Interviewer: What is the target, and where is the site?

Designer: It is a homolog of stage 0 sporulation protein A from Eubacteriales, possibly a single domain. The site spans two helices and neighbouring strands. Every structure and binding effect here is a computed prediction, with no measurement behind it.

Interviewer: The target sequence is: MRILIAEDDYVNRRFLFKFFSQYGDCDMVVNGEEAVQAFMFSVEEKDPYDVVCLDIMMPKLDGLKALKMINSIEKEKQITYENLSKKFVITALDNAKDVQNAFELGCEVYVTKPINTDKLIEVMKKLNLDIDDKK

The starting binder, a nanobody, is: QWQLVESGGGLVQAGGSLRLSCTASGFTYIPKAMGWYRQTAGNEREWVALISRSGLATYADSVKGRFTISRDNAKNTVYLQMNSLKPEDTAVYYCTAIRRISGAHGVTYWGQGTPVTVSS

Structure prediction before any mutation:
């Protein structure tokens, strides 16, 4: 399983990496531009990310814009519904507008900060990923 | 060393068209991706379009349907066809090329920029 983590805060990024590395190979990027580039390269090489974790509040290109561009890449490649990457969004904000926009763009799980292990275990369950296979 | 040379910028009236081109030279490798950014005075640079080696393209919402990115791998050249130009498209346009190093990591090379002015 391949996981892309896009988070500009060092502490949160390291926490997410430590958690998700138990379940697969993780790549870390620090902004939405890098997330879109990494996703494009993974599709080009026929080894796409299975999971994409996006923080909404990132510099340069925010997580919702990045999600929209990633969806455009999947549409252009004609990826079927069953093979779409699983997306989840992390944010300090919990307003209904941002939550609705994320789900409309195909986000499966929306997580508010602060993040912790219990929240991330619930994410793995909601994404239907095998949590018993961790190391 | 990678060198990126842009051309095709200039002055055009609103509703007009321009075609930008950019050639990457200095190495034998074909860039994993090439693209275009733009910057207006007092603002940060803005992503316009990116195209992979195989032709997989993505666009900023502000240019979708009006701009078309394409590339010629044999010439290491990327093109941006800009149609239905608006005064808001006035910016310095920068060519980019991306060399992938490993995983999600790459190095982005930048051109010097070519100015585009769209008059009302």
């Amino acid at each position: 399983m391949r996981i892309l983590i896009a988070e500009d805060d060092y502490v949160n990024r390291r926490f997410l990496f430590k958690f998700f590395s138990q379940y697969g190979d993780c790549d870390m990027v620090v902004n939405g531009e890098e997330a879109v580039q990494a996703f494009m390269f993974s599709v080009e090489e026929k080894d796409p990310y299975d999971v994409v974790c996006l923080d909404i509040m990132m510099p340069k290109l925010d997580g919702l814009k990045a999600l929209k561009m990633i969806n455009s890449i999947e549409k252009e490649k004609q990826i079927t519904y069953e093979n779409l990457s699983k997306k989840f969004v992390i944010t300090a904000l919990d307003n209904a507008k941002d939550v609705q926009n994320a789900f409309e763009l195909g986000c499966e799980v929306y997580v508010t900060k602060p993040i912790n292990t219990d929240k991330l275990i619930e994410v793995m369950k909601k994404l239907n990923l095998d949590i018993d296979d961790k190391k | 060393q990678w060198q990126l040379v842009e051309s095709g910028g200039g002055l055009v009236q609103a509703g007009g068209s321009l075609r930008l081109s950019c050639t990457a030279s200095g190495f034998t490798y074909i860039p994993k991706a090439m693209g275009w950014y733009r910057q207006t005075a007092g603002n940060e640079r803005e992503w316009v379009a990116l195209i992979s080696r195989s032709g997989l393209a993505t666009y900023a919402d502000s240019v979708k349907g009006r701009f078309t990115i394409s590339r010629d791998n044999a010439k290491n050249t990327v093109y941006l066809q800009m149609n239905s130009l608006k005064p808001e498209d006035t910016a310095v346009y920068y060519c980019t090329a991306i060399r992938r190093i490993s995983g999600a990591h790459g190095v982005t090379y930048w051109g010097q920029g070519t100015p585009v002015t769209v008059s009302s």

Numbering runs sequentially along each chain. If we swap the binder's alanine 104 to tyrosine, does it hold on as well?

Designer: No, it is predicted to hold on less well. The position lies in CDR3, the third binding loop. Neither version can be placed reliably on the target, so contacts offer no explanation.

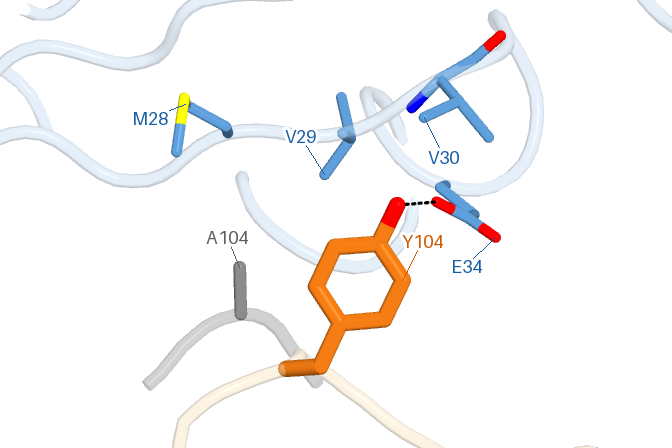
Alanine 104 to tyrosine, with the old binder laid onto the new pose, the old side chain gray, the new one orange, and target Met28, Val29, Val30 and Glu34 blue. Here and below, any dashes link polar atoms that lie close in one sampled model; the text goes by what most predictions agree on, which may be fewer bonds.

Interviewer: Is isoleucine 51 to tyrosine favourable?

Designer: It is predicted to be unfavourable. An aromatic ring replaces a branched side chain in CDR2, and the binder's placement remains uncertain.

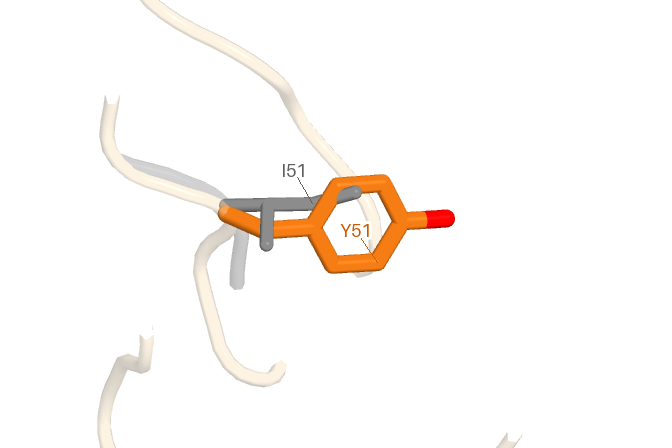
Isoleucine 51 to tyrosine, with the old binder laid onto the new pose and no target residue close enough to draw.

Interviewer: What does serine 54 to asparagine, together with alanine 104 to tyrosine, do to affinity?

Designer: The pair reduces predicted affinity. It enlarges one side chain in CDR2 and another in CDR3, with no trustworthy structure to interpret.

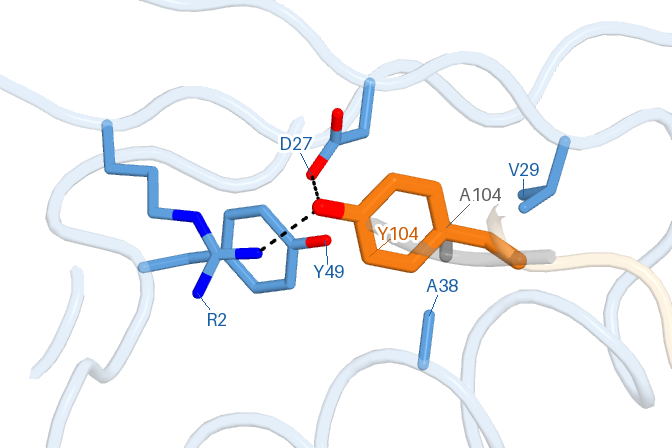
Alanine 104 to tyrosine, with target Arg2, Asp27, Val29, Ala38 and Tyr49.

Interviewer: Does the binder hold on as well with arginine 100 to tyrosine?

Designer: No, its modelled hold is weaker. CDR3 loses a positive charge, but the geometry is too doubtful to say why it fares worse. The starting design is still the current lead.

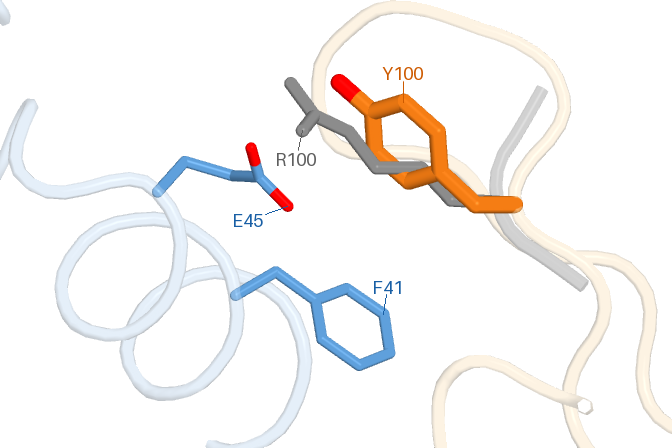
Arginine 100 to tyrosine, with target Phe41 and Glu45.

Interviewer: Is glycine 103 to arginine a favourable swap?

Designer: Yes, the prediction is favourable, and this becomes the current lead. The binder now has a well-defined placement, with Arg103 in CDR3 forming salt bridges to target Asp25 and Asp27. Glycine has no side chain to offer these acidic strand residues. Their attraction probably outweighs repulsion from the target's nearby Arg2.

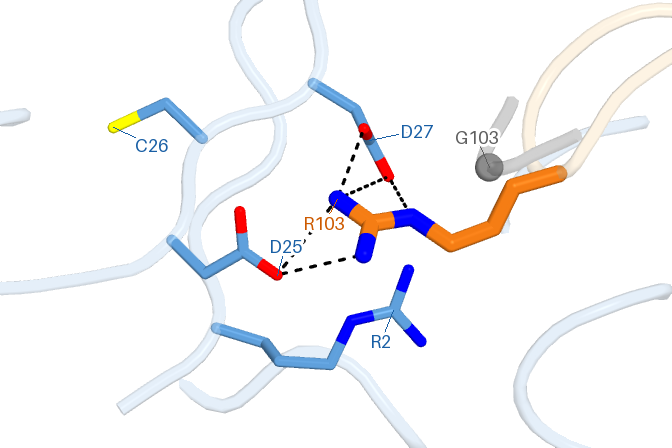
Glycine 103 to arginine, with target Arg2, Asp25, Cys26 and Asp27.

Interviewer: On that background, what does arginine 100 to glutamine do to affinity?

Designer: It raises predicted affinity and joins Arg103 in the current lead. Both side chains rest against target Phe41, but a salt bridge to target Glu45 becomes a hydrogen bond. Binder Thr58 and Thr108 also lose hydrogen bonds to target Ser72 and Gln37, respectively. These contacts don't explain the gain, though they suggest position 100 needs no charge.

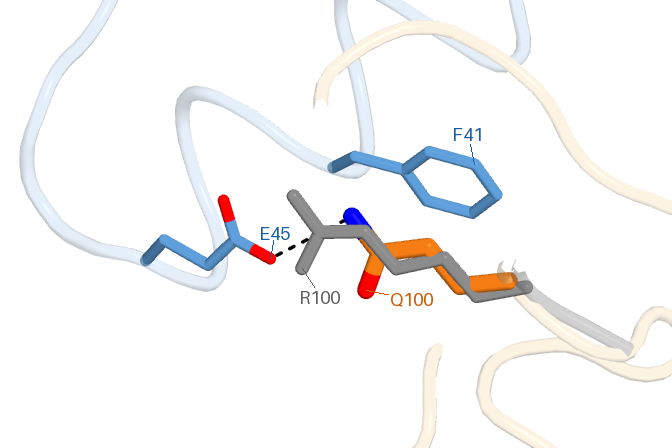
Arginine 100 to glutamine, with target Phe41 and Glu45.

Interviewer: With leucine 56 to isoleucine, does it hold on as well?

Designer: Yes, about as well in the prediction, so the current lead keeps leucine. That CDR2 residue lies against target Val43, Ile73 and Glu76, whereas isoleucine meets target Glu76 and Lys77. Moving the branch seems to trade one set of contacts for a comparable one.

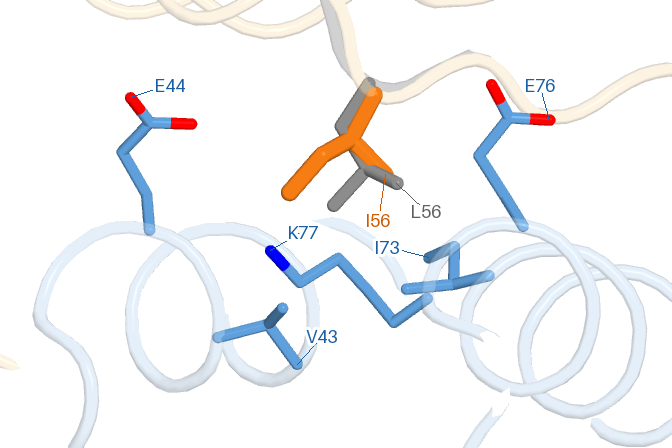
Leucine 56 to isoleucine, with target Val43, Glu44, Ile73, Glu76 and Lys77.

Interviewer: Is serine 54 to arginine favourable?

Designer: No, it is computed to be unfavourable. Serine hydrogen-bonds to target Glu44 through both backbone and side chain. Arginine keeps the backbone bond and makes a salt bridge there, but approaches the positive target Lys46, while binder Ile98 loses contact with target Phe41. Repulsion and lost packing may cost more than the bridge returns.

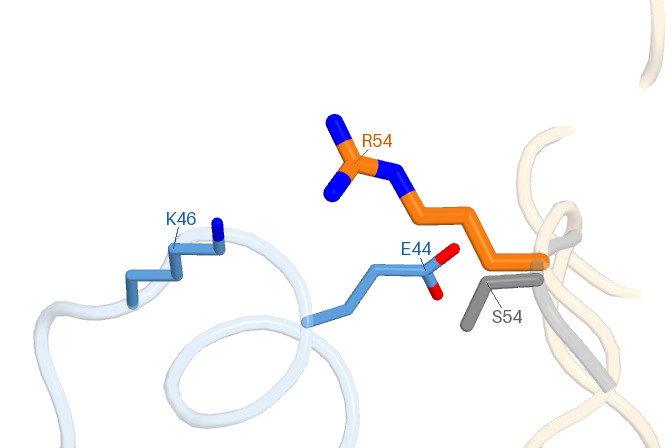
Serine 54 to arginine, with target Glu44 and Lys46.

Interviewer: What does alanine 57 to threonine do to affinity?

Designer: It leaves predicted affinity about the same and isn't kept. This CDR2 alanine only grazes target Ser72 and Glu76, while threonine makes backbone and side-chain hydrogen bonds to that glutamate. They may simply replace bonds to water.

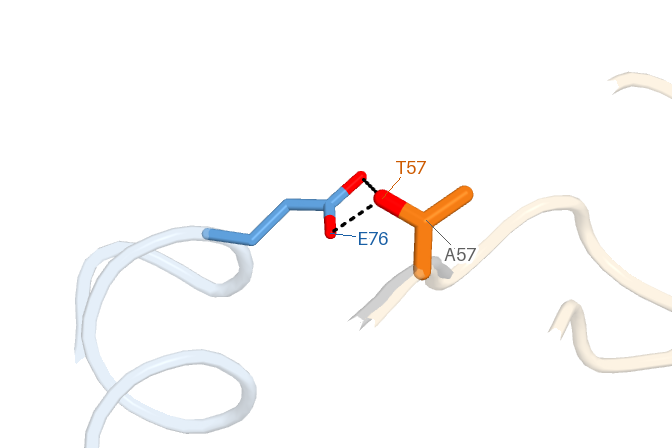
Alanine 57 to threonine, with target Glu76.

Interviewer: Does it hold on as well with leucine 50 to methionine plus serine 52 to tyrosine?

Designer: No, it is expected to hold less well. In CDR2, Leu50 rests on target Met40, whereas methionine finds no lasting contact. Tyr52 covers target Met40, Phe41 and Glu44 but gives up serine's hydrogen bond to Glu44. The binder's framework also loses packing, Tyr37 with target Glu33 and Trp47 with target Glu33 and Leu61. Either swap could be responsible.

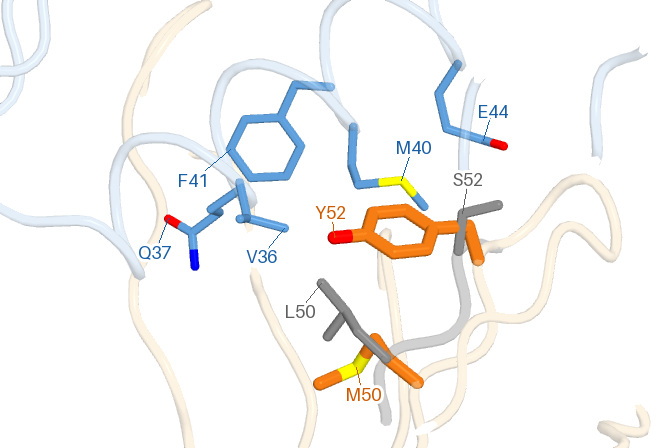
Serine 52 to tyrosine and leucine 50 to methionine, with target Val36, Gln37, Met40, Phe41 and Glu44.

Interviewer: Is tyrosine 59 to asparagine favourable?

Designer: It is predicted to be neutral, and tyrosine stays. This CDR2 residue brushes target Met69 before the swap and target Ser72 afterwards, so there is probably little interaction to lose.

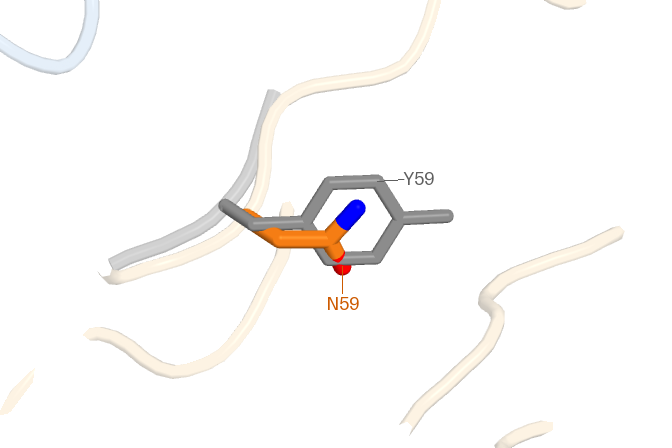
Tyrosine 59 to asparagine, with no target residue close enough to draw.

Interviewer: How does threonine 108 to asparagine affect affinity?

Designer: Computed affinity is about level, so the current lead stands. Both polar side chains only skim target Gln37 from CDR3. Elsewhere, binder Thr58 trades its hydrogen bond to the backbone of target Met69 for packing against target Met40. Binder Lys64 gains a hydrogen bond to target Ser72, and binder Trp47 leaves target Leu61. These shifts may cancel.

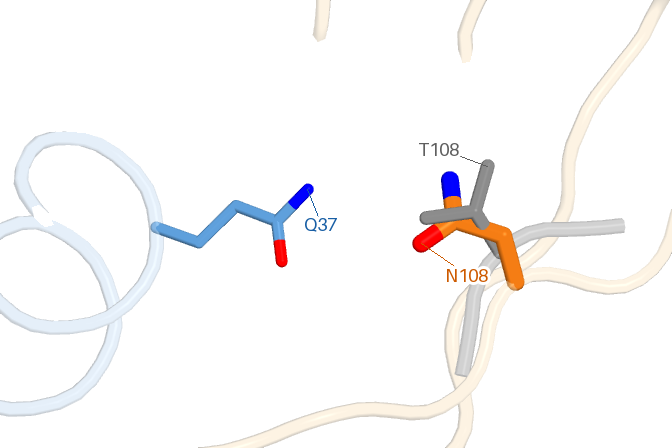
Threonine 108 to asparagine, with target Gln37.

Interviewer: With leucine 56 to methionine and threonine 58 to methionine, is the hold as good?

Designer: No, the predicted hold is weaker. Position 56 exchanges target Val43 for Lys77. Position 58, also in CDR2, still touches target Ile73 but loses its bond to the backbone of target Met69. Although binder Ala33 gains target Met40, binder Trp47 loses target Glu33, Val36 and Leu61. Those losses may matter, as may methionine's flexibility, but this step cannot separate the swaps.

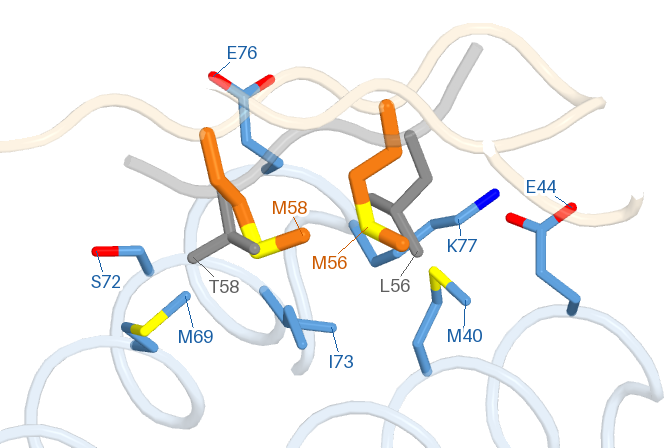
Leucine 56 to methionine and threonine 58 to methionine, with target Met40, Met69, Ile73, Glu76 and Lys77.

Interviewer: Is serine 54 to tyrosine with arginine 103 to glutamine favourable?

Designer: No, it is predicted to be strongly unfavourable, and the binder no longer has a reliable placement. The pair removes both the serine that bonds to target Glu44 and the charge that pairs with target Asp27. Either loss could contribute.

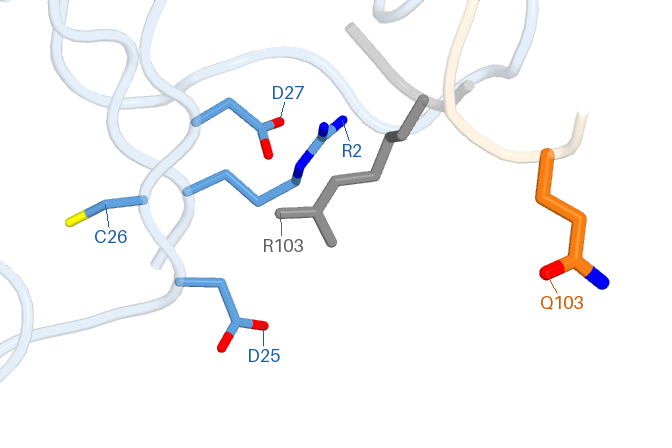
Arginine 103 to glutamine, with the variant laid onto the earlier design's pose beside target Arg2, Asp25, Cys26 and Asp27.

Interviewer: What does alanine 104 to methionine do to affinity?

Designer: It reduces modelled affinity. Both residues sit against target Asp27, but binder Ile98 and Gln100 lose target Phe41, and Gln100 loses its bond to target Glu45. New contacts from binder Ala33 to target Phe41 and binder Thr58 to target Met40 apparently don't compensate. Since tyrosine also fares worse here, bulk may disturb how CDR3 sits.

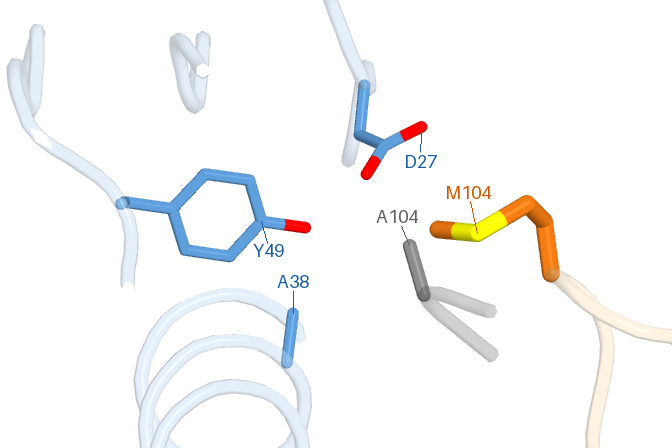
Alanine 104 to methionine, with target Asp27, Ala38 and Tyr49.

Interviewer: Does it hold on as well with serine 52 to glycine?

Designer: Yes, about as well by prediction, and the current lead is unchanged. Serine touches target Met40 and hydrogen-bonds to target Glu44, while glycine hardly reaches either. Binder Leu56 picks up contact with Met40, perhaps compensating. The serine's hydrogen bond looks dispensable.

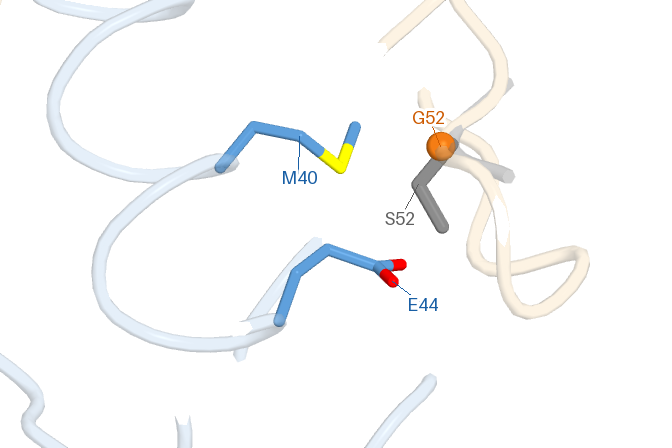
Serine 52 to glycine, with target Met40 and Glu44.

Interviewer: Is arginine 103 to isoleucine favourable?

Designer: No, predicted binding is far worse. Arginine lies against target Arg2 and forms a salt bridge with target Asp27; with isoleucine, no dependable placement emerges. A shorter, nonpolar side chain cannot pair with aspartate, which suggests that arginine's charge and reach anchor the loop.

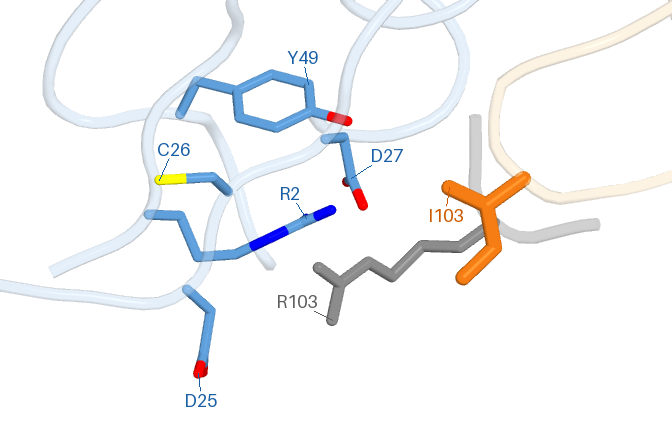
Arginine 103 to isoleucine, with target Arg2, Asp25, Cys26, Asp27 and Tyr49.

Interviewer: What do serine 52 to phenylalanine and threonine 58 to isoleucine do to affinity?

Designer: Together they raise predicted affinity, and both enter the current lead. Phe52 gives up a hydrogen bond and lies across target Met40, Glu44 and Ile73. Ile58 gives up the bond to target Met69 and meets target Ser72 and Ile73. Binder Ala33 and Ile98 gain target Met40, and binder Thr108 bonds to target Gln37, while framework contacts with target Glu33 and Val36 disappear. Better burial of the hydrophobic patch spanning the two helices is a plausible reason, though neither swap can be credited alone.

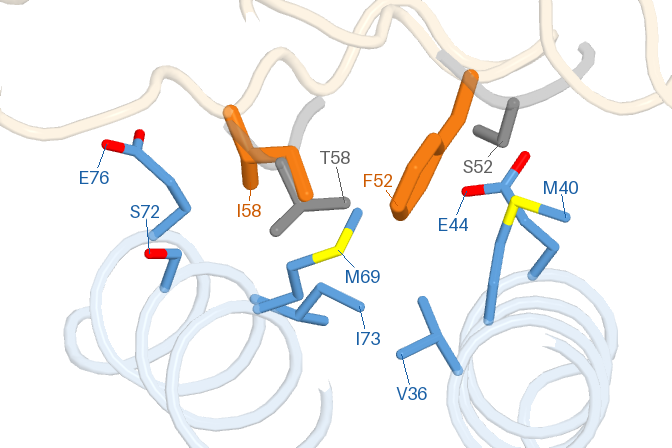
Threonine 58 to isoleucine and serine 52 to phenylalanine, with target Met40, Glu44, Met69, Ser72 and Ile73.

Interviewer: Which design is best overall?

Designer: The one carrying Phe52, Ile58, Gln100 and Arg103. It is predicted to bind far better than the start, with a confidently modelled interface.

Its sequence is: QWQLVESGGGLVQAGGSLRLSCTASGFTYIPKAMGWYRQTAGNEREWVALIFRSGLAIYADSVKGRFTISRDNAKNTVYLQMNSLKPEDTAVYYCTAIRQISRAHGVTYWGQGTPVTVSS

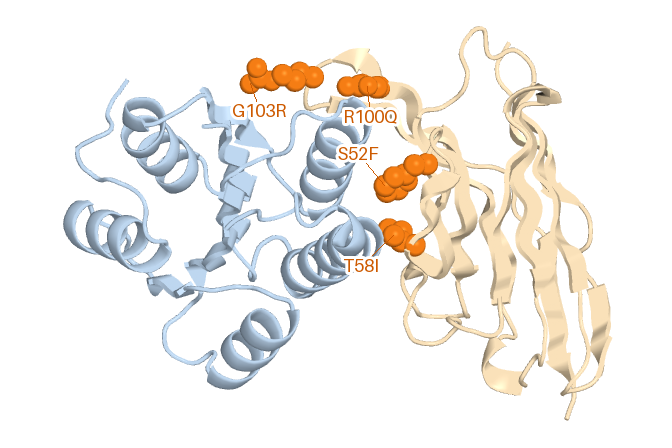
The whole final complex, with the target pale blue, the binder pale orange and side chains that differ from the start as orange spheres.

Interviewer: So what does this target want from a binder?

Designer: The predictions favour, most clearly, a long positive side chain at binder position 103, facing target Asp25 and Asp27, with a small residue beside it at 104. At 100 they prefer glutamine to arginine against target Phe41 and Glu45.

They also favour hydrophobic cover for target Met40, Phe41 and Ile73, supplied by binder Phe52 and Ile58 as a pair, along with Ala33 and Ile98. Around that patch, binder Ser54 hydrogen-bonds to target Glu44, binder Lys32 pairs with target Glu45, and leucine or isoleucine serves at 56.

They argue against removing the charge at 103, adding bulk at 104, or placing arginine at 54 near target Lys46. The polar swaps at binder positions 57, 59 and 108 make little difference, and an extra hydrogen bond or salt bridge does not by itself ensure better predicted binding.